Designing an Antibody Fv Against a Tudor-Domain Protein

The target was a hypervirulence associated protein TUDOR domain-containing protein from Dikarya. The binder was an antibody Fv, a paired heavy-chain and light-chain variable domain. Structures and binding effects alike were computed here, not measured.

Target sequence: MSSPKYMEGQKVEYHPIGGEHSSRTSTSTGKIIRVITEPDAAGSARVTVNASPHDPRYEIENDNTGKRSAVKEDNIERAIE

Starting design: VH: QVQLQQSRAELARPGASVKMSCKASGYIFAVNAMQWVKQRPGQALEWIGYIMPFNGKAKNNQKFKDKATLTADKSSSTAYMQLSSLTSDDSAVYYCARGLYSSGYWGQGTTLTVSS VL: DIVLTQSPAILSVTPGDSVSLSCRASQSVLASLHWYQQRSHESPRLLITYASDLASGIPSRFSGNGSGTDFTLNINSVETEDFGMYFCQQGYDPPLTFGGGTKLEIK

A model of the two together, with the target as the first chain:
Amino acid sequence: MSSPKYMEGQKVEYHPIGGEHSSRTSTSTGKIIRVITEPDAAGSARVTVNASPHDPRYEIENDNTGKRSAVKEDNIERAIE
Amino acid sequence: QVQLQQSRAELARPGASVKMSCKASGYIFAVNAMQWVKQRPGQALEWIGYIMPFNGKAKNNQKFKDKATLTADKSSSTAYMQLSSLTSDDSAVYYCARGLYSSGYWGQGTTLTVSS
Amino acid sequence: DIVLTQSPAILSVTPGDSVSLSCRASQSVLASLHWYQQRSHESPRLLITYASDLASGIPSRFSGNGSGTDFTLNINSVETEDFGMYFCQQGYDPPLTFGGGTKLEIK
């Protein structure tokens, strides 16, 4: 069973908009401020995400805008140091 | 349902050490930081530090660097805090709380009483 | 260390009143300012994260605003369950300091 690949405090390169976004080349950078593994409100818009231990969400503060949004693991390209 | 279950109240003598625990359930322990907070009766909350269980790295408030040692055991999903060289000033309730920057889930607190 | 100064220290109100609690930081913490409620003999409870984001399960009568150094927690129409201590906490730069608290008490 897979576990979360990323942890709180990591800087990442990611796609802020999920779904069909993955076919585009644009990415952003940000800091993971929470790893969500239970249903909870997330992001600046306070959207409930249906996270679980095997389907986590990553709440990320965007480096350029300061906005917080939650994304699926597949939307994270890599950790940056 | 995220839960943080803290160990029982402790009674200790000055000069002794105690190690208290915080058992986590309902989330992935390794990737979420665990904070520790001190509260003396009638006083404000005081940040001790945090531990990141994934890599075992801790960040301590300088005030507590010789007082508190933070560790974590990923296999048991348990965070630990050891307080050394106890004095009466260490008498307080100690909380564990999940999160690196803010804390949405808190343990019930462990009361430490240090008396001669 | 970033010092958080809360005012007033004590706020005496009647249920139904609307109130505002202040937290001032000694230097900018951007939006990384969080509010907690602590009722007598209980653990703290997160109310507001990142200055204005309402935590899950918190009634909408609670709201927060501010950025930088000046922050406000608002309670619209205080209910009897709201009496207790309120703390702000900054998550910007370790040590992650707390304010001294505001006691909300019944008049």
């Amino acid at each position: 069973m897979s576990s979360p690949k990323y942890m709180e405090g990591q800087k990442v390169e990611y796609h802020p908009i999920g779904g069909e976004h993955s076919s585009r080349t644009s990415t952003s950078t940000g800091k993971i401020i929470r790893v969500i593994t239970e249903p909870d409100a997330a992001g600046s818009a306070r959207v409930t995400v249906n996270a679980s231990p095997h389907d986590p969400r990553y709440e990320i503060e965007n480096d350029n805008t300061g906005k917080r949004s939650a994304v699926k693991e597949d939307n994270i390209e890599r950790a940056i140091e | 349902q995220v839960q943080l279950q803290q160990s029982r109240a402790e009674l200790a003598r000055p000069g002794a050490s105690v190690k208290m625990s915080c058992k986590a359930s309902g989330y992935i322990f390794a990737v979420n930081a665990m904070q520790w907070v001190k509260q003396r009766p009638g006083q404000a909350l005081e940040w001790i530090g945090y531990i990141m269980p994934f890599n075992g790295k801790a960040k301590n408030n300088q005030k507590f660097k010789d007082k508190a040692t933070l560790t974590a055991d990923k296999s048991s999903s348990t965070a630990y805090m050891q307080l050394s060289s106890l004095t009466s000033d260490d008498s307080a309730v100690y909380y564990c709380a999940r999160g690196l920057y803010s804390s949405g889930y808190w343990g019930q607190g462990t009361t430490l009483t240090v008396s001669s | 260390d970033i010092v958080l100064t809360q005012s007033p220290a004590i706020l005496s109100v009647t249920p139904g009143d609307s109130v505002s609690l202040s937290c001032r930081a000694s230097q900018s913490v951007l939006a990384s300012l969080h509010w907690y409620q602590q009722r007598s003999h209980e653990s703290p409870r997160l109310l507001i994260t990142y200055a204005s984001d309402l935590a899950s399960g918190i009634p909408s009568r609670f709201s927060g605003n501010g950025s930088g150094t000046d922050f406000t927690l608002n309670i619209n129409s205080v209910e009897t369950e709201d009496f207790g201590m309120y703390f702000c906490q900054q998550g910007y730069d370790p040590p992650l300091t707390f304010g001294g608290g505001t006691k909300l008490e019944i008049k």

Residues were numbered sequentially along each chain as shown, not by an antibody scheme.

The site posed a mixed chemical problem. Target P4, Y6, M7, I33 and V35 offered nonpolar surface, but charge lay all around them: acidic E8, E38, D40 and E61, basic K31, R46 and R68. A binder had to bury greasy side chains without stranding a charge, and place its own charges opposite partners. The starting design set its heavy chain against P4 to E8 and its light chain near R46 and R68. Each mutant below was compared with the working design, which changed only when a mutant was predicted to bind better.

1. Tried heavy-chain N32→I + N55→Q and light-chain Y50→E + L54→Q; binding to the target dropped, per model. Light-chain Y50, in CDR-L2, had lain against target I33 and R68. Its glutamate replacement formed a salt bridge with R68 and touched R46, but left I33. Light-chain L54 had held R46 through a backbone hydrogen bond, and Q54 had no steady contact. Heavy-chain I32 still packed against E8, as N32 had. The new charge pair probably did not repay the lost contacts, though four substitutions and a shifted pose blur the blame. The working design stayed as it was.

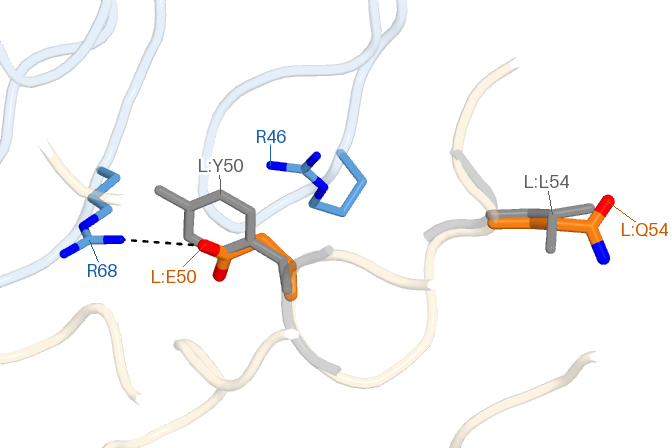
Light-chain Y50→E and L54→Q near target R46 and R68, with the old side chains in gray, the new in orange and the target in blue; the old binder is laid onto the new pose. Here and below, any dashes link polar atoms that lie close in one sampled model; some don't hold up in repeat predictions, and the text doesn't count them.

2. The predicted effect of heavy-chain V31→E + N55→Q on binding was strongly unfavorable. Heavy-chain V31, in CDR-H1, had nestled among target P4, Y6, M7 and V35 while its backbone paired with that of E8. With E31 the model reached no trustworthy bound arrangement, so no new contacts can be read. A likely reason is that glutamate put a negative charge into a nonpolar pocket beside another acid, E8. The mutant was dropped.

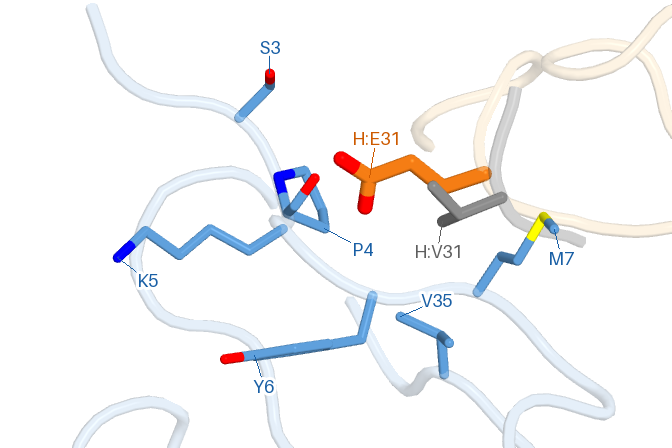
Heavy-chain V31→E among target S3, P4, K5, Y6, M7 and V35, with the variant laid onto the earlier design's pose.

3. After heavy-chain G99→S + L100→F, the binder was predicted to bind more loosely. Both positions sit in CDR-H3, facing target E8. S99 gained a hydrogen bond to E8, and F100 kept the backbone hydrogen bond that L100 had made, but the side-chain packing of L100 on E8 was gone. Heavy-chain N32 also lost its packing there, while Y101 gained some. Phenylalanine's larger ring may have fitted less well than leucine. The working design was unchanged.

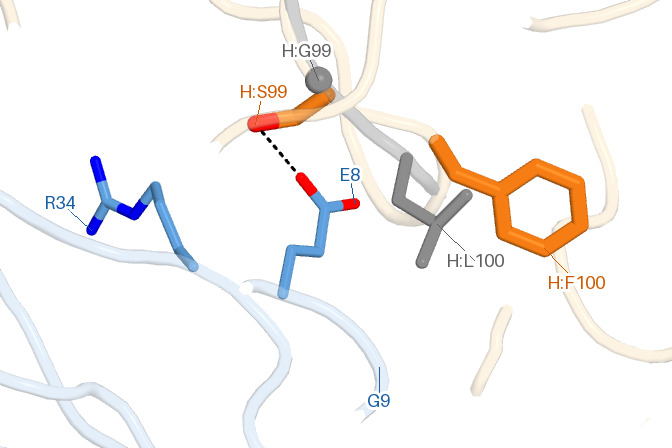
Heavy-chain G99→S and L100→F near target E8, G9 and R34.

4. Tried heavy-chain N32→D + light-chain Y50→K; binding to the target dropped sharply, per model. In the working design, heavy-chain N32 rested on target E8, and light-chain Y50 covered I33 and R68. The mutant gave no reliable pose. Each substitution probably set like charges together, aspartate facing E8 and lysine facing R68. Which one did more harm cannot be told, and neither was kept.

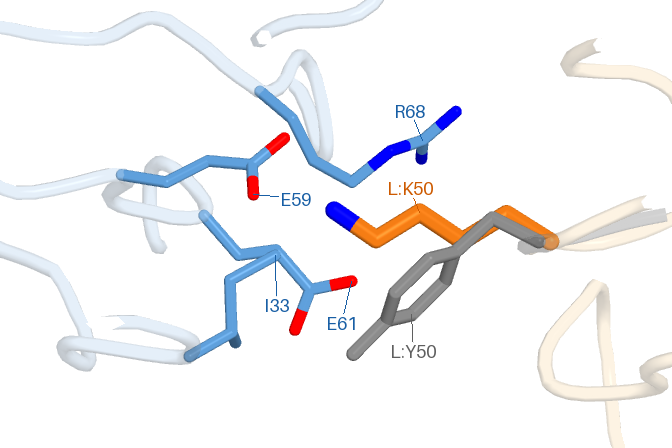
Light-chain Y50→K near target I33, E59, E61 and R68, with the variant laid onto the earlier design's pose.

5. The predicted effect of heavy-chain Y27→N + A33→S + F54→H + Y101→F on binding was unfavorable. Most contacts survived. S33 kept the backbone hydrogen bond to target E8 and added one from its side chain, H54 still packed on M7, and F101 still covered K31 and I33. N27 remained only marginally near T37 and E38. The one listed loss was the salt bridge between heavy-chain R98 and target E38. That may have contributed, but the contacts do not settle the matter. The working design stood.

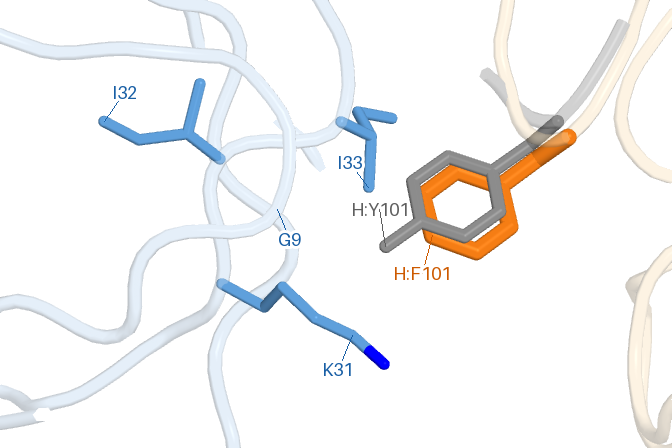
Heavy-chain Y101→F near target G9, K31, I32 and I33.

6. After heavy-chain N32→Y + F54→G + K57→D and light-chain A31→D, the binder was predicted to bind tighter. Heavy-chain Y32 kept its packing on target E8, reached V35, and made a side-chain hydrogen bond to the V35 backbone. Light-chain D31, in CDR-L1, formed a salt bridge with R68 where A31 had touched nothing. G54 gave up most of the contact F54 had made with M7, and D57, like K57, had no steady contact. The pose shifted, and the R98 salt bridge with E38 was absent here too, so its loss could be outweighed. Opposite charges at D31 and R68 plausibly helped, but the gain belongs to the set. All four substitutions were carried forward.

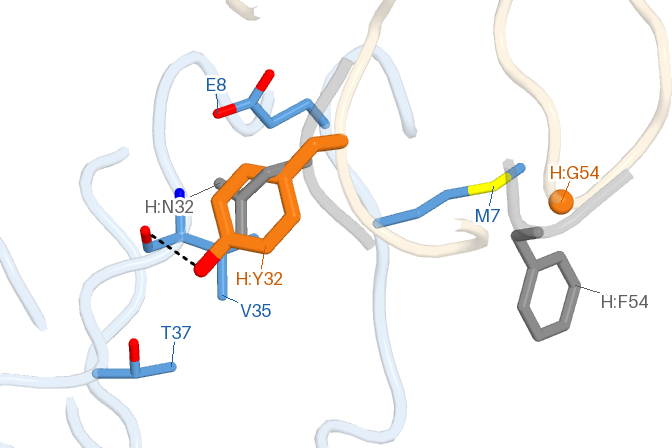
Heavy-chain N32→Y and F54→G near target M7, E8, V35 and T37.

7. Tried heavy-chain L100→V + light-chain Y50→F; binding to the target held about steady, per model. V100 still touched target I33 but exchanged G9 for E8. F50 packed on R68 as Y50 had, which suggests that the aromatic ring mattered more than the hydroxyl. Nearby, heavy-chain Y101 moved its hydrogen bond from K31 to E61. With no predicted gain, neither substitution was adopted.

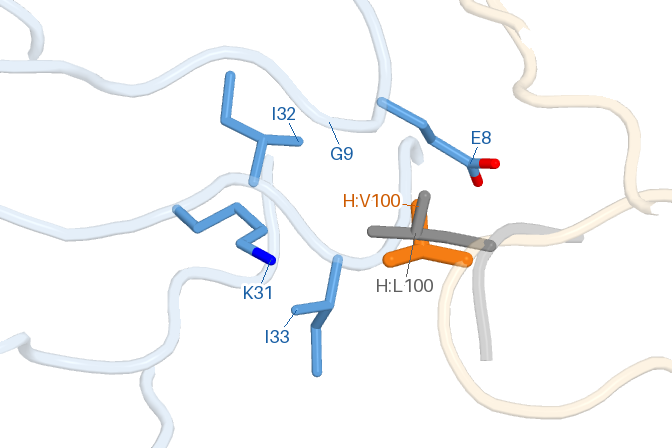
Heavy-chain L100→V near target E8, G9, K31, I32 and I33.

8. The predicted effect of heavy-chain I28→T + Y32→I on binding was favorable. T28 kept the packing on target P4. I32 kept E8 and V35 but gave up the tyrosine's hydrogen bond to the V35 backbone. Around them, heavy-chain V31 gained Y6, M52 gained M7, and R98 regained its salt bridge with E38, while contacts with G9 were lost. Isoleucine's nonpolar side chain probably suited V35, although the two substitutions were not separated. Both entered the working design.

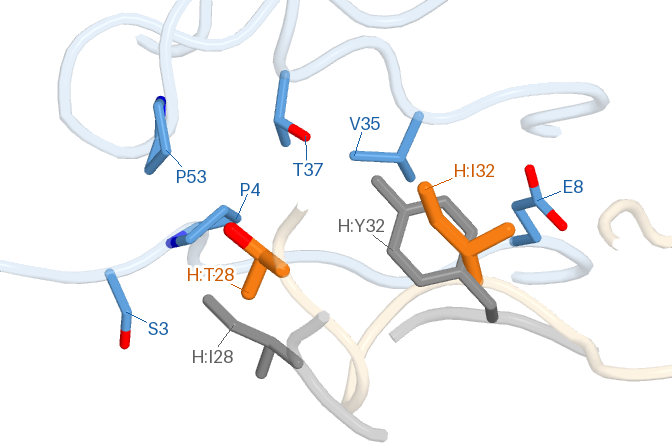
Heavy-chain I28→T and Y32→I near target S3, P4, E8, V35, T37 and P53.

9. After heavy-chain I32→Y + M52→Y, the binder was predicted to bind much more loosely. Heavy-chain I32 had covered target E8 and V35, and M52, in CDR-H2, had packed on M7 and E8. No dependable pose emerged. Y32 had been part of a favorable mutant earlier, so the rigid ring at position 52 is the likelier suspect, but the surroundings had since changed. The working design was retained.

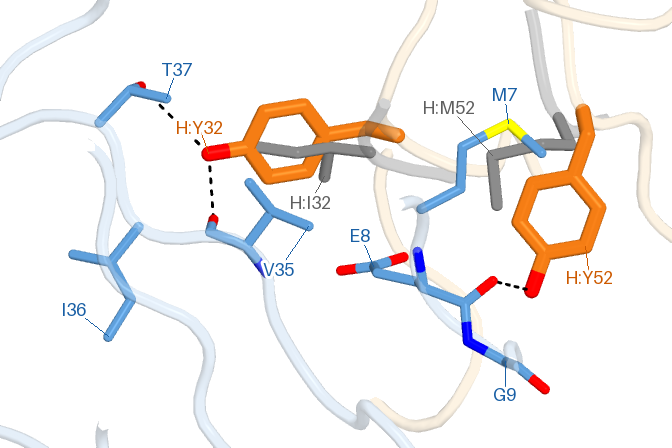
Heavy-chain I32→Y and M52→Y near target M7, E8, G9, V35, I36 and T37.

10. Tried heavy-chain M52→Y + G54→W; binding to the target dropped sharply, per model. Y52 held on to target M7 but lost E8. W54 gained packing on M7, where G54 had offered almost none. Meanwhile heavy-chain V31 lost Y6 and I32 lost V35. Two bulky aromatics close together probably crowded M7 and disturbed CDR-H1. Neither was kept.

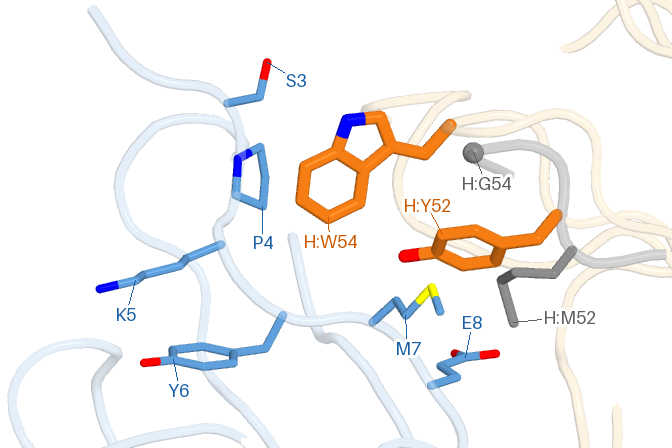
Heavy-chain M52→Y and G54→W near target S3, P4, K5, Y6, M7 and E8.

11. The predicted effect of heavy-chain V31→T + Y105→F and light-chain T49→S + Y50→V on binding was strongly unfavorable. Heavy-chain V31 had filled the pocket of target P4, Y6, M7 and V35, and light-chain Y50 had covered I33 and R68. Heavy-chain Y105 and light-chain T49 had only grazed E38 and R46. The bound arrangement could not be predicted with confidence. Threonine's hydroxyl may have suited the nonpolar pocket poorly, but the smaller V50 could equally be at fault. The mutant was set aside.

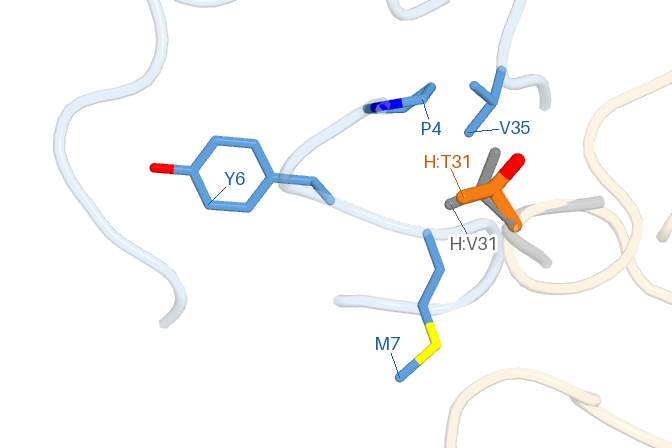
Heavy-chain V31→T near target P4, Y6, M7 and V35.

12. After heavy-chain T28→G + Y105→R, the binder was predicted to bind tighter. G28 gave up the packing of T28 on target P4 and made a backbone hydrogen bond to T37. R105, like Y105, came only marginally near E38. Its positive charge close to that acid may have helped, but nothing separates it from the glycine. Both substitutions joined the working design.

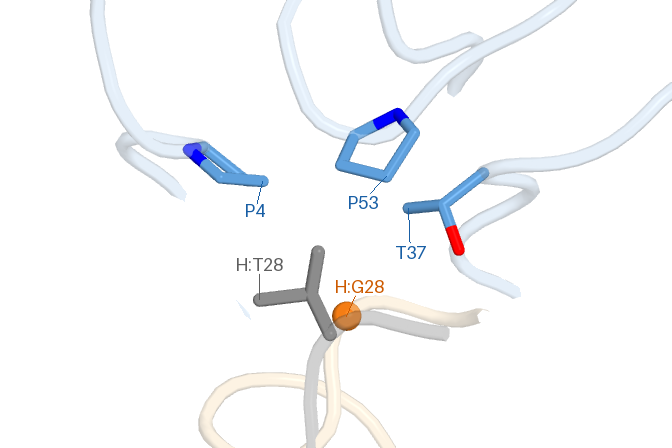
Heavy-chain T28→G near target P4, T37 and P53.

13. Tried heavy-chain I32→Y + M52→K; binding to the target dropped sharply, per model. The residues replaced had packed on target E8 and V35 (I32) and on M7 and E8 (M52). Again no credible pose resulted. Lysine could in principle attract E8, but its charge probably suited M7 badly. Y32 may have shared the blame. The working design did not change.

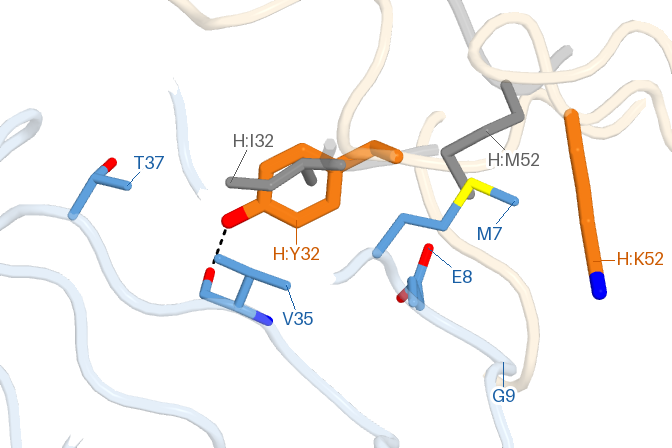
Heavy-chain I32→Y and M52→K near target M7, E8, G9, V35 and T37.

14. The predicted effect of heavy-chain L100→I + Y101→R on binding was strongly unfavorable. I100 still packed on target E8 but lost the backbone hydrogen bond that L100 had made. R101 kept I33 and gained a salt bridge with E61, yet it now sat near K31. That clash of like charges probably cost more than the new pair returned. Heavy-chain V2, G28 and V31 also lost contacts with E38, T37 and Y6. Neither substitution was kept.

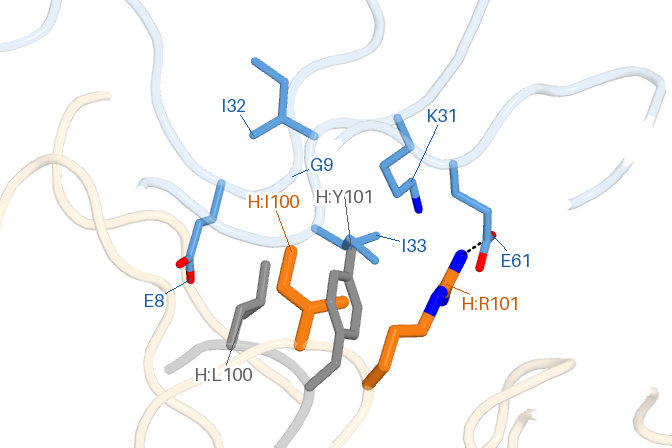
Heavy-chain L100→I and Y101→R near target E8, G9, K31, I32, I33 and E61.

15. After heavy-chain Y27→F + light-chain L54→I, the binder was predicted to bind more loosely. F27 packed on target P53, whereas Y27 had lain loosely near T37 and E38. Light-chain I54 kept the backbone hydrogen bond to R46. Three heavy-chain contacts vanished: V2 with E38, G28 with T37, and the R98 salt bridge with E38. Losing these contacts probably outweighed the new packing. The working design held.

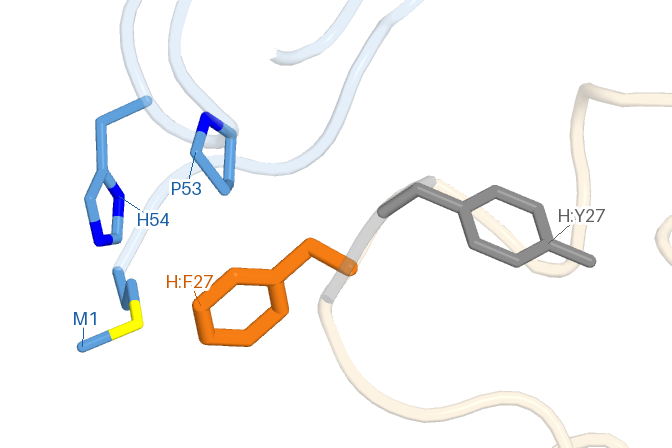
Heavy-chain Y27→F near target M1, P53 and H54, with the old binder laid onto the new pose.

16. Tried heavy-chain N55→S + light-chain L54→M; binding to the target held about steady, per model. S55 lost the slight contact N55 had made with target M7. M54 kept the backbone hydrogen bond to R46, presumably because that bond does not rely on the side chain. Neither substitution was adopted.

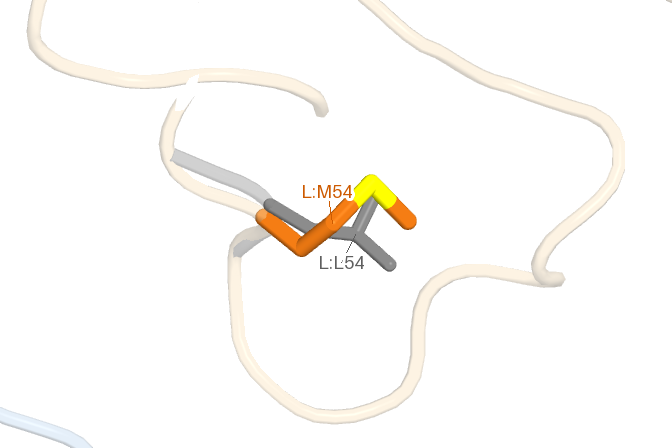
Light-chain L54→M, with no target residue close enough to be drawn.

17. The predicted effect of heavy-chain V31→T + I32→Y + G54→Y and light-chain D31→K on binding was strongly unfavorable. T31 kept its backbone pairing with target E8 but lost Y6, Y32 kept E8 and V35, and Y54 gained M7, G9 and Q10. Light-chain K31 lost the salt bridge with R68 and found no steady partner. Lysine near arginine was probably repelled, though the pose shifted and the four changes cannot be separated. The mutant was rejected.

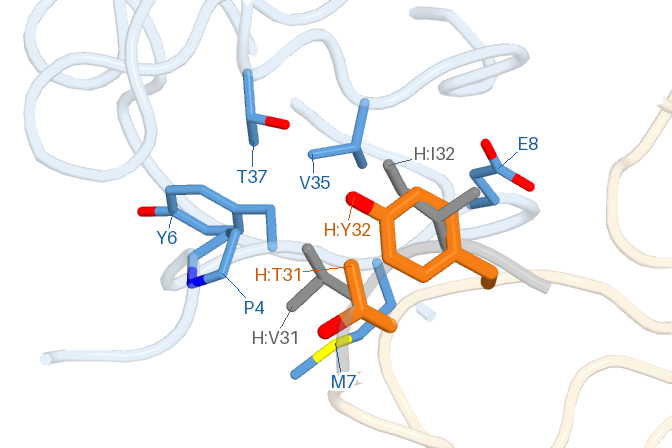
Heavy-chain V31→T and I32→Y near target P4, Y6, M7, E8, V35 and T37.

18. After heavy-chain I32→K + G99→P and light-chain T49→V + S56→H, the binder was predicted to bind much more loosely. K32 still packed on target E8 and gained a hydrogen bond to T37, but it lost V35. Light-chain H56 lost the hydrogen bond S56 had made to D40, and P99 and V49 had no steady contact. The pose shifted as well. A charged lysine was probably a poor replacement for isoleucine beside V35. The working design stayed in place.

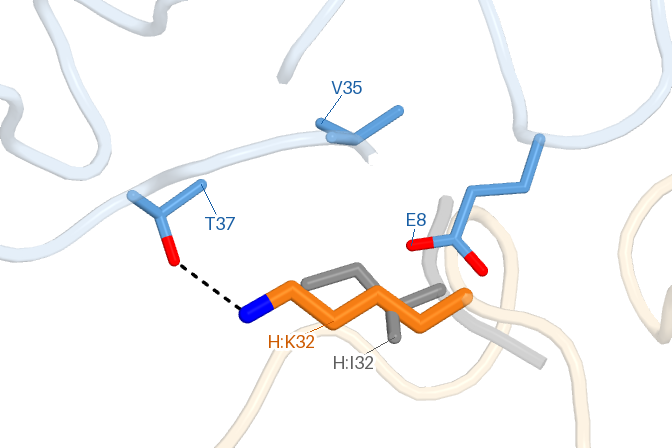
Heavy-chain I32→K near target E8, V35 and T37.

The best design overall was therefore mutant 12, predicted to bind far better than the starting design. It carried heavy-chain G28, I32, G54, D57 and R105 and light-chain D31.

Final design: VH: QVQLQQSRAELARPGASVKMSCKASGYGFAVIAMQWVKQRPGQALEWIGYIMPGNGDAKNNQKFKDKATLTADKSSSTAYMQLSSLTSDDSAVYYCARGLYSSGRWGQGTTLTVSS VL: DIVLTQSPAILSVTPGDSVSLSCRASQSVLDSLHWYQQRSHESPRLLITYASDLASGIPSRFSGNGSGTDFTLNINSVETEDFGMYFCQQGYDPPLTFGGGTKLEIK

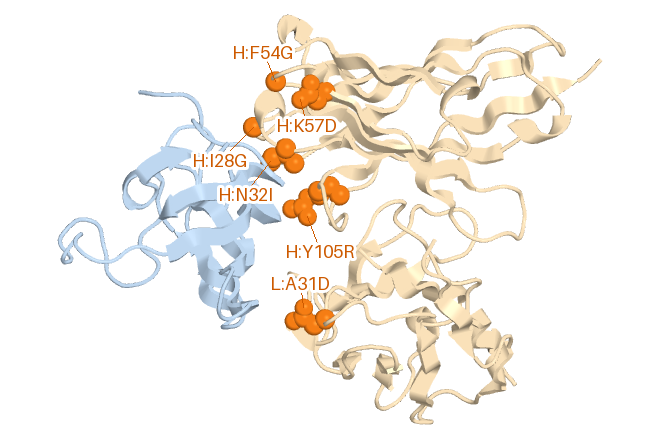
The whole final complex, with the target in pale blue, the binder in pale orange and the side chains that differ from the start as orange spheres.

What did this target want from a binder? The predictions favored a small nonpolar side chain at heavy-chain 31, facing target P4, Y6, M7 and V35; every mutant with glutamate or threonine there was predicted to fare far worse. At heavy-chain 32 they favored isoleucine against V35 in the final setting. Tyrosine had served earlier, but acid and lysine appeared only in failing sets. Heavy-chain M52 was best left flexible and nonpolar over M7, since tyrosine and lysine came only with large predicted losses. Glycine at heavy-chain 54 was compatible with the best design, and the large aromatics tried there brought no predicted benefit.

In CDR-H3, the predictions favored keeping L100 and an uncharged aromatic at 101, over K31 and I33. R98, never substituted, paired with E38 in the final design. On the light chain, an aromatic at 50 suited I33 and R68, and an acid at 31 suited R68. Position 54 tolerated methionine, with the backbone bond to R46 intact. Above all, they advised against placing like charges together or burying a charge in the nonpolar pocket. Because all these substitutions were tested in groups, each lesson is a lead to test singly, not a settled rule.